# Designing an antibody Fv against a transglycosylase SLT domain

The target is a transglycosylase SLT domain-containing protein from Pseudomonadota.

Target sequence: MVYYGLAKPSHTWDYARMVCDCLGHGDNRTAMAMLIETAAQETHCGQYRDPTPGGAGRGLCQIDQIAFEDIQRRTREANVGKVFERFNVNIQEVEHSALDNSPLLSMIFCRLFYMLIPEPFPIHVEGRAAYWKRYYNTSCGAGTEAEYIENAKRYTL

Starting Fv, numbered sequentially along each chain: VH: QVQLQQSGPELVRPGVSVKISCKGSGYTFTEYDMHWVKQSHAKSLEWIGVFDPSDGSANYNQKFKGRATMTVDKSSSTAYMELARLTSEDSAIYYCARSSSNDSDTGIMGYWGQGTSVTVSS VL: DIVLTQSPASLAVSLGQRATISCRASESLKFRPINLLNWFQQKPGQPPKLLISAASNLASGVPARFIGSGSGTDFSLNIHPVEEDDTAMYFCQQDYGPPRTFGGGTKLEIK

Co-folded model of the target and the binder:
Amino acid sequence: MVYYGLAKPSHTWDYARMVCDCLGHGDNRTAMAMLIETAAQETHCGQYRDPTPGGAGRGLCQIDQIAFEDIQRRTREANVGKVFERFNVNIQEVEHSALDNSPLLSMIFCRLFYMLIPEPFPIHVEGRAAYWKRYYNTSCGAGTEAEYIENAKRYTL
Amino acid sequence: QVQLQQSGPELVRPGVSVKISCKGSGYTFTEYDMHWVKQSHAKSLEWIGVFDPSDGSANYNQKFKGRATMTVDKSSSTAYMELARLTSEDSAIYYCARSSSNDSDTGIMGYWGQGTSVTVSS
Amino acid sequence: DIVLTQSPASLAVSLGQRATISCRASESLKFRPINLLNWFQQKPGQPPKLLISAASNLASGVPARFIGSGSGTDFSLNIHPVEEDDTAMYFCQQDYGPPRTFGGGTKLEIK
Repeated sequence: MVYYGLAKPSHTWDYARMVCDCLGHGDNRTAMAMLIETAAQETHCGQYRDPTPGGAGRGLCQIDQIAFEDIQRRTREANVGKVFERFNVNIQEVEHSALDNSPLLSMIFCRLFYMLIPEPFPIHVEGRAAYWKRYYNTSCGAGTEAEYIENAKRYTL
Repeated sequence: QVQLQQSGPELVRPGVSVKISCKGSGYTFTEYDMHWVKQSHAKSLEWIGVFDPSDGSANYNQKFKGRATMTVDKSSSTAYMELARLTSEDSAIYYCARSSSNDSDTGIMGYWGQGTSVTVSS
Repeated sequence: DIVLTQSPASLAVSLGQRATISCRASESLKFRPINLLNWFQQKPGQPPKLLISAASNLASGVPARFIGSGSGTDFSLNIHPVEEDDTAMYFCQQDYGPPRTFGGGTKLEIK
């Protein structure tokens, strides 16, 4: 069973590529890896649906309400424009719940979330696991760096 | 080595415009944001705005919107900032600054030009 | 606009001692675990130089004796031990909200 509006797990790559082509691939061209690995960790690239009733995260990348609102408030006007021009999406008019049915929106918001973090993406998966834990999952989240690495290995091939 | 080389000092009269250049070298010019910053006589620093050379998008500090215009020439890897309708309060050193990274929009200003002195006198 | 208030405006510190510079923001600069506050050093006749990003992350090539700390609205830059080469202006700068803004600066002198 594949959730969050994906037709199959491998389409995660296509959405990540489309979004990074629009918003940037990063200094070491690791932005796609970061997005795909985040989806692998959060939902096994759409193969795992969080059963928590009223859970805070939405969509393929499990973006919570606080992060979602921060993205809408803090995304630079130029990037709001790029997303609108490329995808015909006004991120200021998106409802948080829409992420549950649109892998494109999930990837857009995931990339925009990471754009609010001033630190570059690490080159190696171990560094990206620590980066995700520190900035995305935060100190209070249940996920671990080891889990991130295992999920990256299992679900991004 | 990332280098930002700015144009030389300007002495101008009130009411005219000035256009400052900033040539980037040692990196792929279109992959990084360029910021502009004003430093007045009192040493205070003011952010003018940020420009994305890849697609021409810009965000201006509202204080400068309508007077400052940021542009680039991709073929020469040169950024420009033009400031119109100058008064004596515009006398300052103007810096270009490249973002440290293109991973994010927060745009830490990691590399700076040497500064361009603009003097507006009657 | 987010106002950054630095204190003191000027300080003189003996060689080898500790210098402490404060920066207070008019609103929280905290985005999740990140505090979007940078520190710059500016020596006479030179452009600003990035010392610290995200409140505490040391920039490349900057000595470990520069230590940034703080969260939310209250931040500090500590320099220990102070060396003669540290004579400069120091500025805090925020990336939290547009426009980006700077503190008024702190002049550090070695007495």

All structures and binding outcomes here are computer predictions, not measurements.

## Step 1: light-chain L36N

With L36N, predicted binding holds steady. The CDR-L1 leucine packs against target P118, whereas asparagine only grazes R74, L116 and P118. That packing seems dispensable, and the starting design remains the current lead.

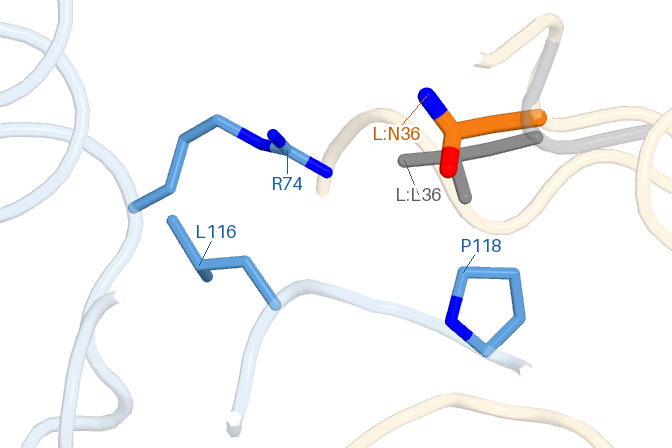
Light-chain L36N near target R74, L116 and P118, with the old side chain gray, the new orange and target residues blue. Dashes in these pictures mark polar contacts in a single prediction; the discussion ignores those that don't recur across predictions.

## Step 2: heavy-chain D105P

For D105P, the prediction is weaker binding. This CDR-H3 aspartate forms a salt bridge with target R76 and hydrogen-bonds to N79 and, backbone to backbone, to M115. Proline lacks both the charge and a backbone NH, a plausible cause, though the variant cannot be placed reliably.

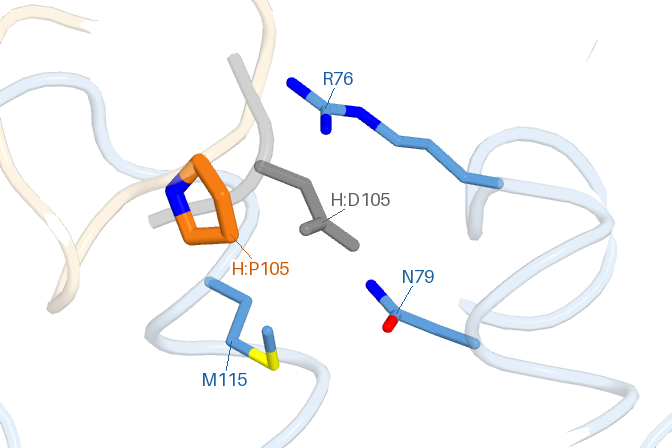
Heavy-chain D105P with target R76, N79 and M115.

## Step 3: heavy-chain Y32W+D55G+D103G, light-chain N57S

The binder bearing these substitutions is predicted to underperform the current lead. Originally, Y32 hydrogen-bonds to target D27, D55 pairs with K82, D103 bonds to the D27 and F121 backbones, and N57 bonds to E119. The variant's position is uncertain, and no single substitution can be blamed.

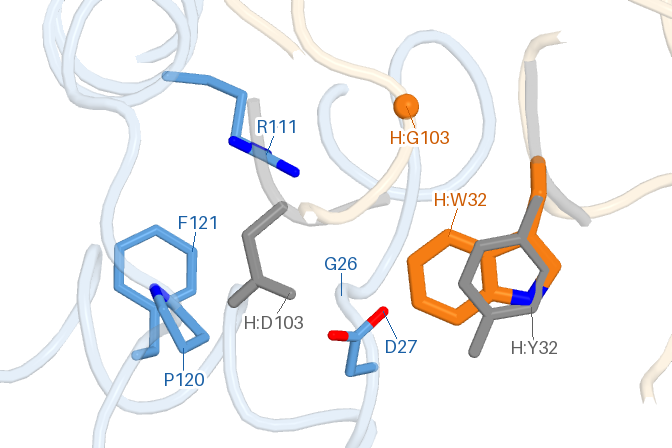
Heavy-chain D103G+Y32W, overlaid on the earlier pose, with target G26, D27, R111, P120 and F121.

## Step 4: light-chain P98E

With P98E, predicted binding improves greatly. The CDR-L3 proline has no stable contact, but glutamate packs against target R76 and forms a salt bridge. That arginine already pairs with heavy-chain D33 and D105, and its guanidinium group apparently accommodates another carboxylate. This becomes the current lead.

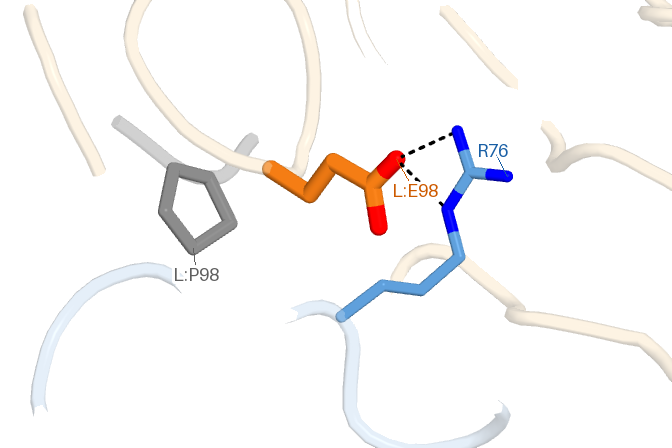
Light-chain P98E with target R76.

## Step 5: heavy-chain D52A+S101D+N102V, light-chain F31S

Here the computed verdict is much weaker binding, with no dependable pose. Alanine cannot keep D52's salt bridge to target K82, nor valine N102's side-chain hydrogen bonding at D27. S101D adds negative charge near D27, and F31S removes a ring lying against D70, R74, F113, L116 and I117. Any of these could contribute.

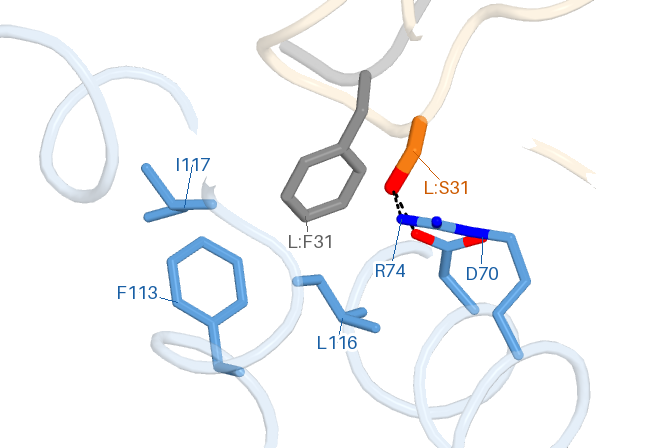
Light-chain F31S with target D70, R74, F113, L116 and I117.

## Step 6: heavy-chain S101N

The binder bearing S101N is predicted to outperform the current lead by a wide margin. The CDR-H3 serine only brushes target D27 and P120. Asparagine hydrogen-bonds to the P118 backbone and packs on P120, probably because its longer side chain reaches an exposed carbonyl. It is carried forward.

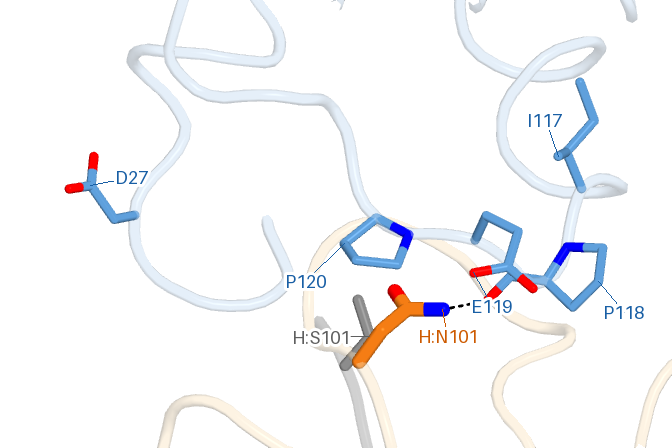
Heavy-chain S101N with target D27 and I117 through P120.

## Step 7: heavy-chain N101S+N102E+S104D, light-chain L36G

With this set, predicted binding weakens sharply. N101S undoes the previous gain, E102 brings like charge near target D27, D104 loses serine's bond to the I117 backbone, and G36 leaves P118. Heavy-chain D103 also shifts away from target R111, P120 and F121. The reversion is a likely contributor, but is not isolated here.

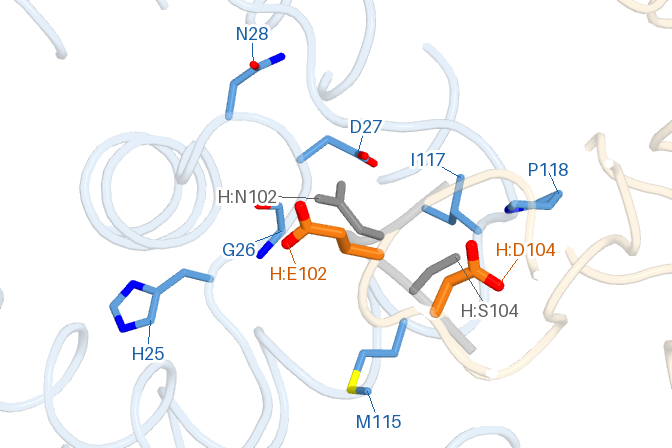
Heavy-chain N102E+S104D with target H25 through N28, M115, I117 and P118.

## Step 8: light-chain R32S

For R32S, the prediction is much weaker binding. The CDR-L1 arginine forms a salt bridge with target D64, packs on F113 and hydrogen-bonds to T138. Serine merely skims Y135 and T138, suggesting that this site needs length and positive charge.

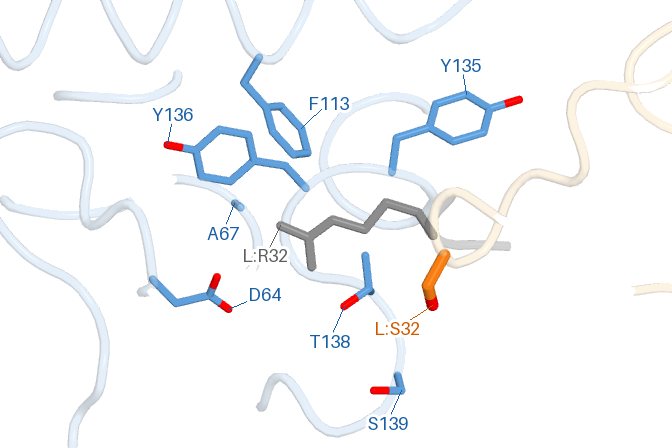
Light-chain R32S with target D64, F113, Y135, T138 and nearby residues.

## Step 9: heavy-chain S104F

The binder bearing S104F is predicted to fall far short of the current lead. Phenylalanine packs against target M115 and I117 through E119, but sacrifices serine's hydrogen bond to the I117 backbone. Heavy-chain N101 and T106 also lose bonds to the target backbone. Extra packing seems a poor trade for this polar network.

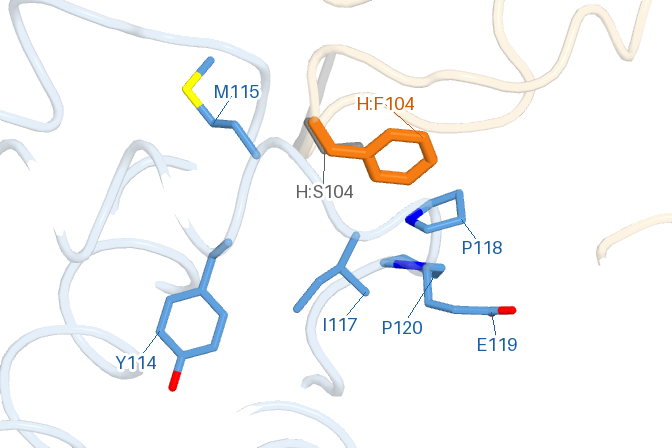
Heavy-chain S104F with target Y114, M115 and I117 through P120.

## Step 10: heavy-chain N59K

With N59K, predicted binding drops steeply. The CDR-H2 asparagine packs on target R76 and hydrogen-bonds to the A78 backbone, while lysine finds no lasting contact. Heavy-chain V50 also loses touch with R76. A positive charge is probably unwelcome beside that arginine.

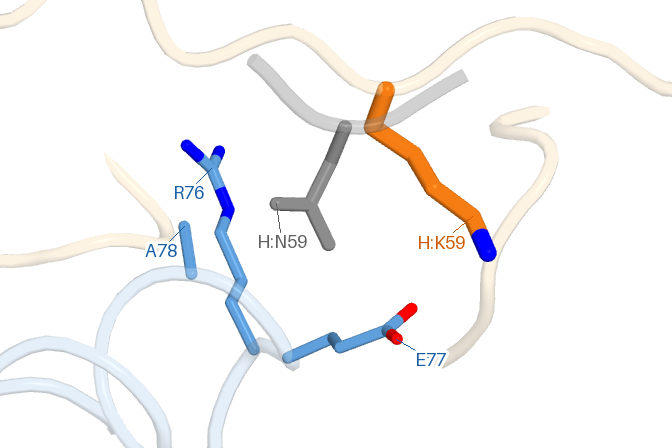
Heavy-chain N59K with target R76, E77 and A78.

## Step 11: light-chain L36N

In this newer background, L36N again leaves computed binding about the same. Leucine's packing on target P118 gives way to faint contact with R74 and P118, supporting the idea that this position tolerates asparagine. The current lead keeps leucine.

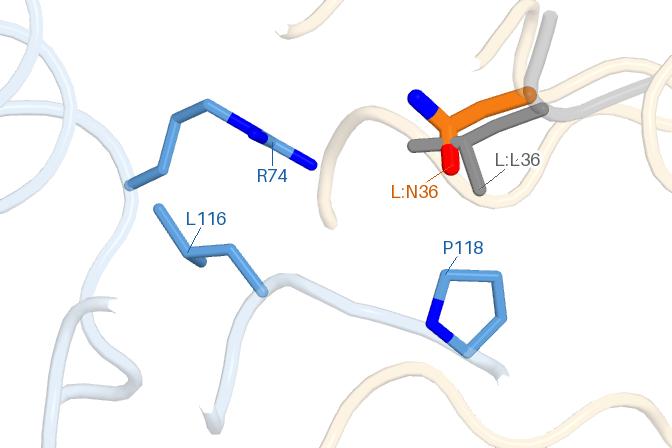
Light-chain L36N with target R74, L116 and P118.

## Step 12: heavy-chain D52N+S57D+N102S+D103S

The binder bearing these substitutions is predicted to underperform the current lead. N52 loses the salt bridge to target K82, although D57 makes one instead. Position 102 stays loosely engaged, and S103 preserves aspartate's contacts with R111, P120 and F121. Heavy-chain V50, N59 and D105 lose contacts too, so the cause remains unresolved.

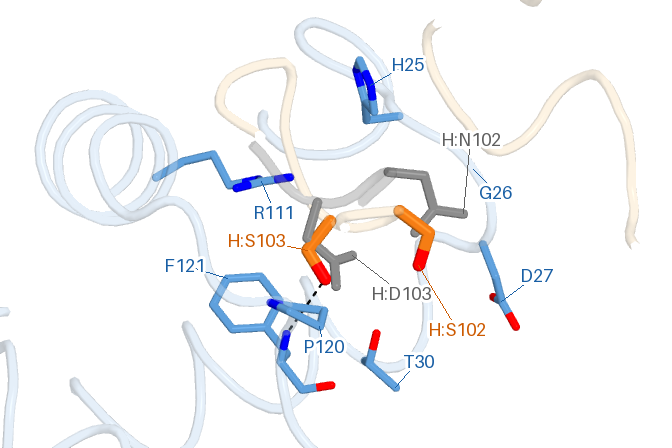
Heavy-chain D103S+N102S with target H25 through D27, T30, R111, P120 and F121.

## Step 13: heavy-chain D33Y+N102G+T106V, light-chain P33A

With this combination, predicted binding weakens greatly. D33Y removes a salt bridge to target R76, and P33A loosens packing on R134 and Y135. Valine lacks T106's hydroxyl and loses bonds to the L116 and I117 backbones. G102 gains a backbone bond to D27. The polar losses are plausible causes, though untested separately.

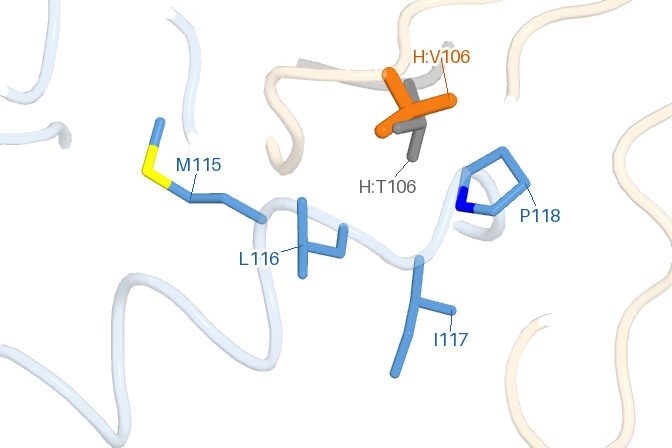
Heavy-chain T106V with target M115 through P118.

## Step 14: heavy-chain N102G+I108P, light-chain P33S+G97L

For this set, the prediction is stronger binding. S33 trades proline's packing for a hydrogen bond to the target R134 backbone, and L97 packs on R74 where glycine had no stable contact. G102, like asparagine, only grazes G26 and D27, while P108 newly brushes P118. The light-chain contacts may explain the gain, but credit belongs to the group, which enters the current lead.

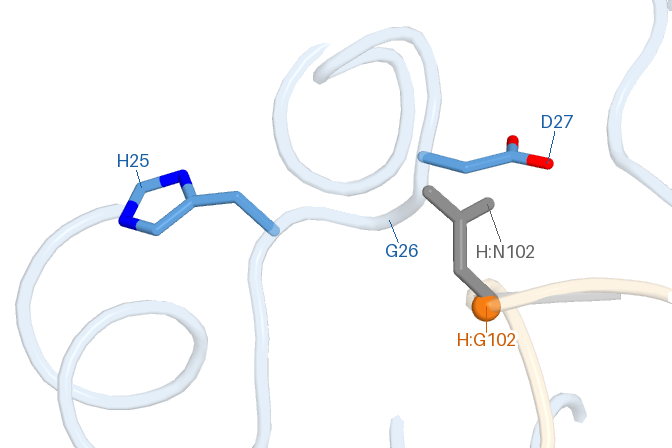
Heavy-chain N102G with target H25, G26 and D27.

## Step 15: light-chain I34V

The binder bearing I34V is predicted to perform like the current lead. The shorter CDR-L1 side chain still packs on target P118 but loses E119 and Y135, contacts that appear to matter little. Isoleucine is retained.

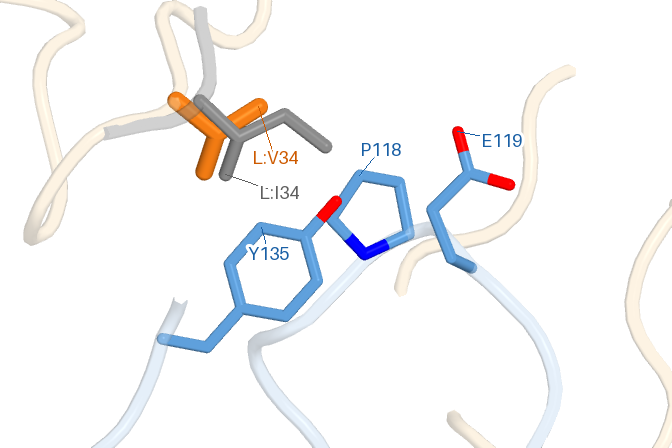
Light-chain I34V with target P118, E119 and Y135.

## The final design

The best design comes from step 14 and carries heavy-chain S101N+N102G+I108P and light-chain P33S+G97L+P98E. It has a confidently modelled interface and is predicted to bind far better than the starting Fv.

Final sequence: VH: QVQLQQSGPELVRPGVSVKISCKGSGYTFTEYDMHWVKQSHAKSLEWIGVFDPSDGSANYNQKFKGRATMTVDKSSSTAYMELARLTSEDSAIYYCARSSNGDSDTGPMGYWGQGTSVTVSS VL: DIVLTQSPASLAVSLGQRATISCRASESLKFRSINLLNWFQQKPGQPPKLLISAASNLASGVPARFIGSGSGTDFSLNIHPVEEDDTAMYFCQQDYLEPRTFGGGTKLEIK

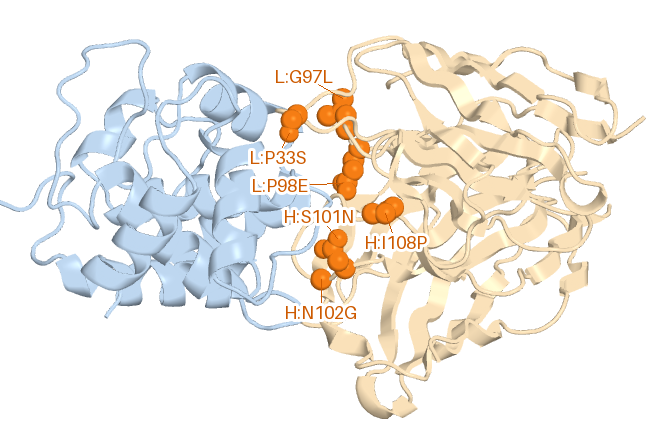
The final complex, with the target pale blue, the binder pale orange and substituted side chains as orange spheres.

## What this target wants

The predictions favor acidic side chains around target R76, at heavy-chain D33 and D105 and light-chain E98, with neutral heavy-chain N59 alongside. They also favor a long, positive light-chain R32 facing target D64.

Along target M115 through P120, they favor compact polar residues that hydrogen-bond to the backbone: heavy-chain N101, S104 and T106. Evidence for heavy-chain T106 and D33 comes only from grouped substitutions, as does that for heavy-chain D52 and D55 facing target K82 and the aromatic light-chain F31 against target F113 and L116.

Light-chain positions 34 and 36 tolerate valine and asparagine, respectively. On the heavy chain, the predictions argue against proline at 105, a bulky ring at 104 and positive charge at 59, and on the light chain against trimming R32 to serine.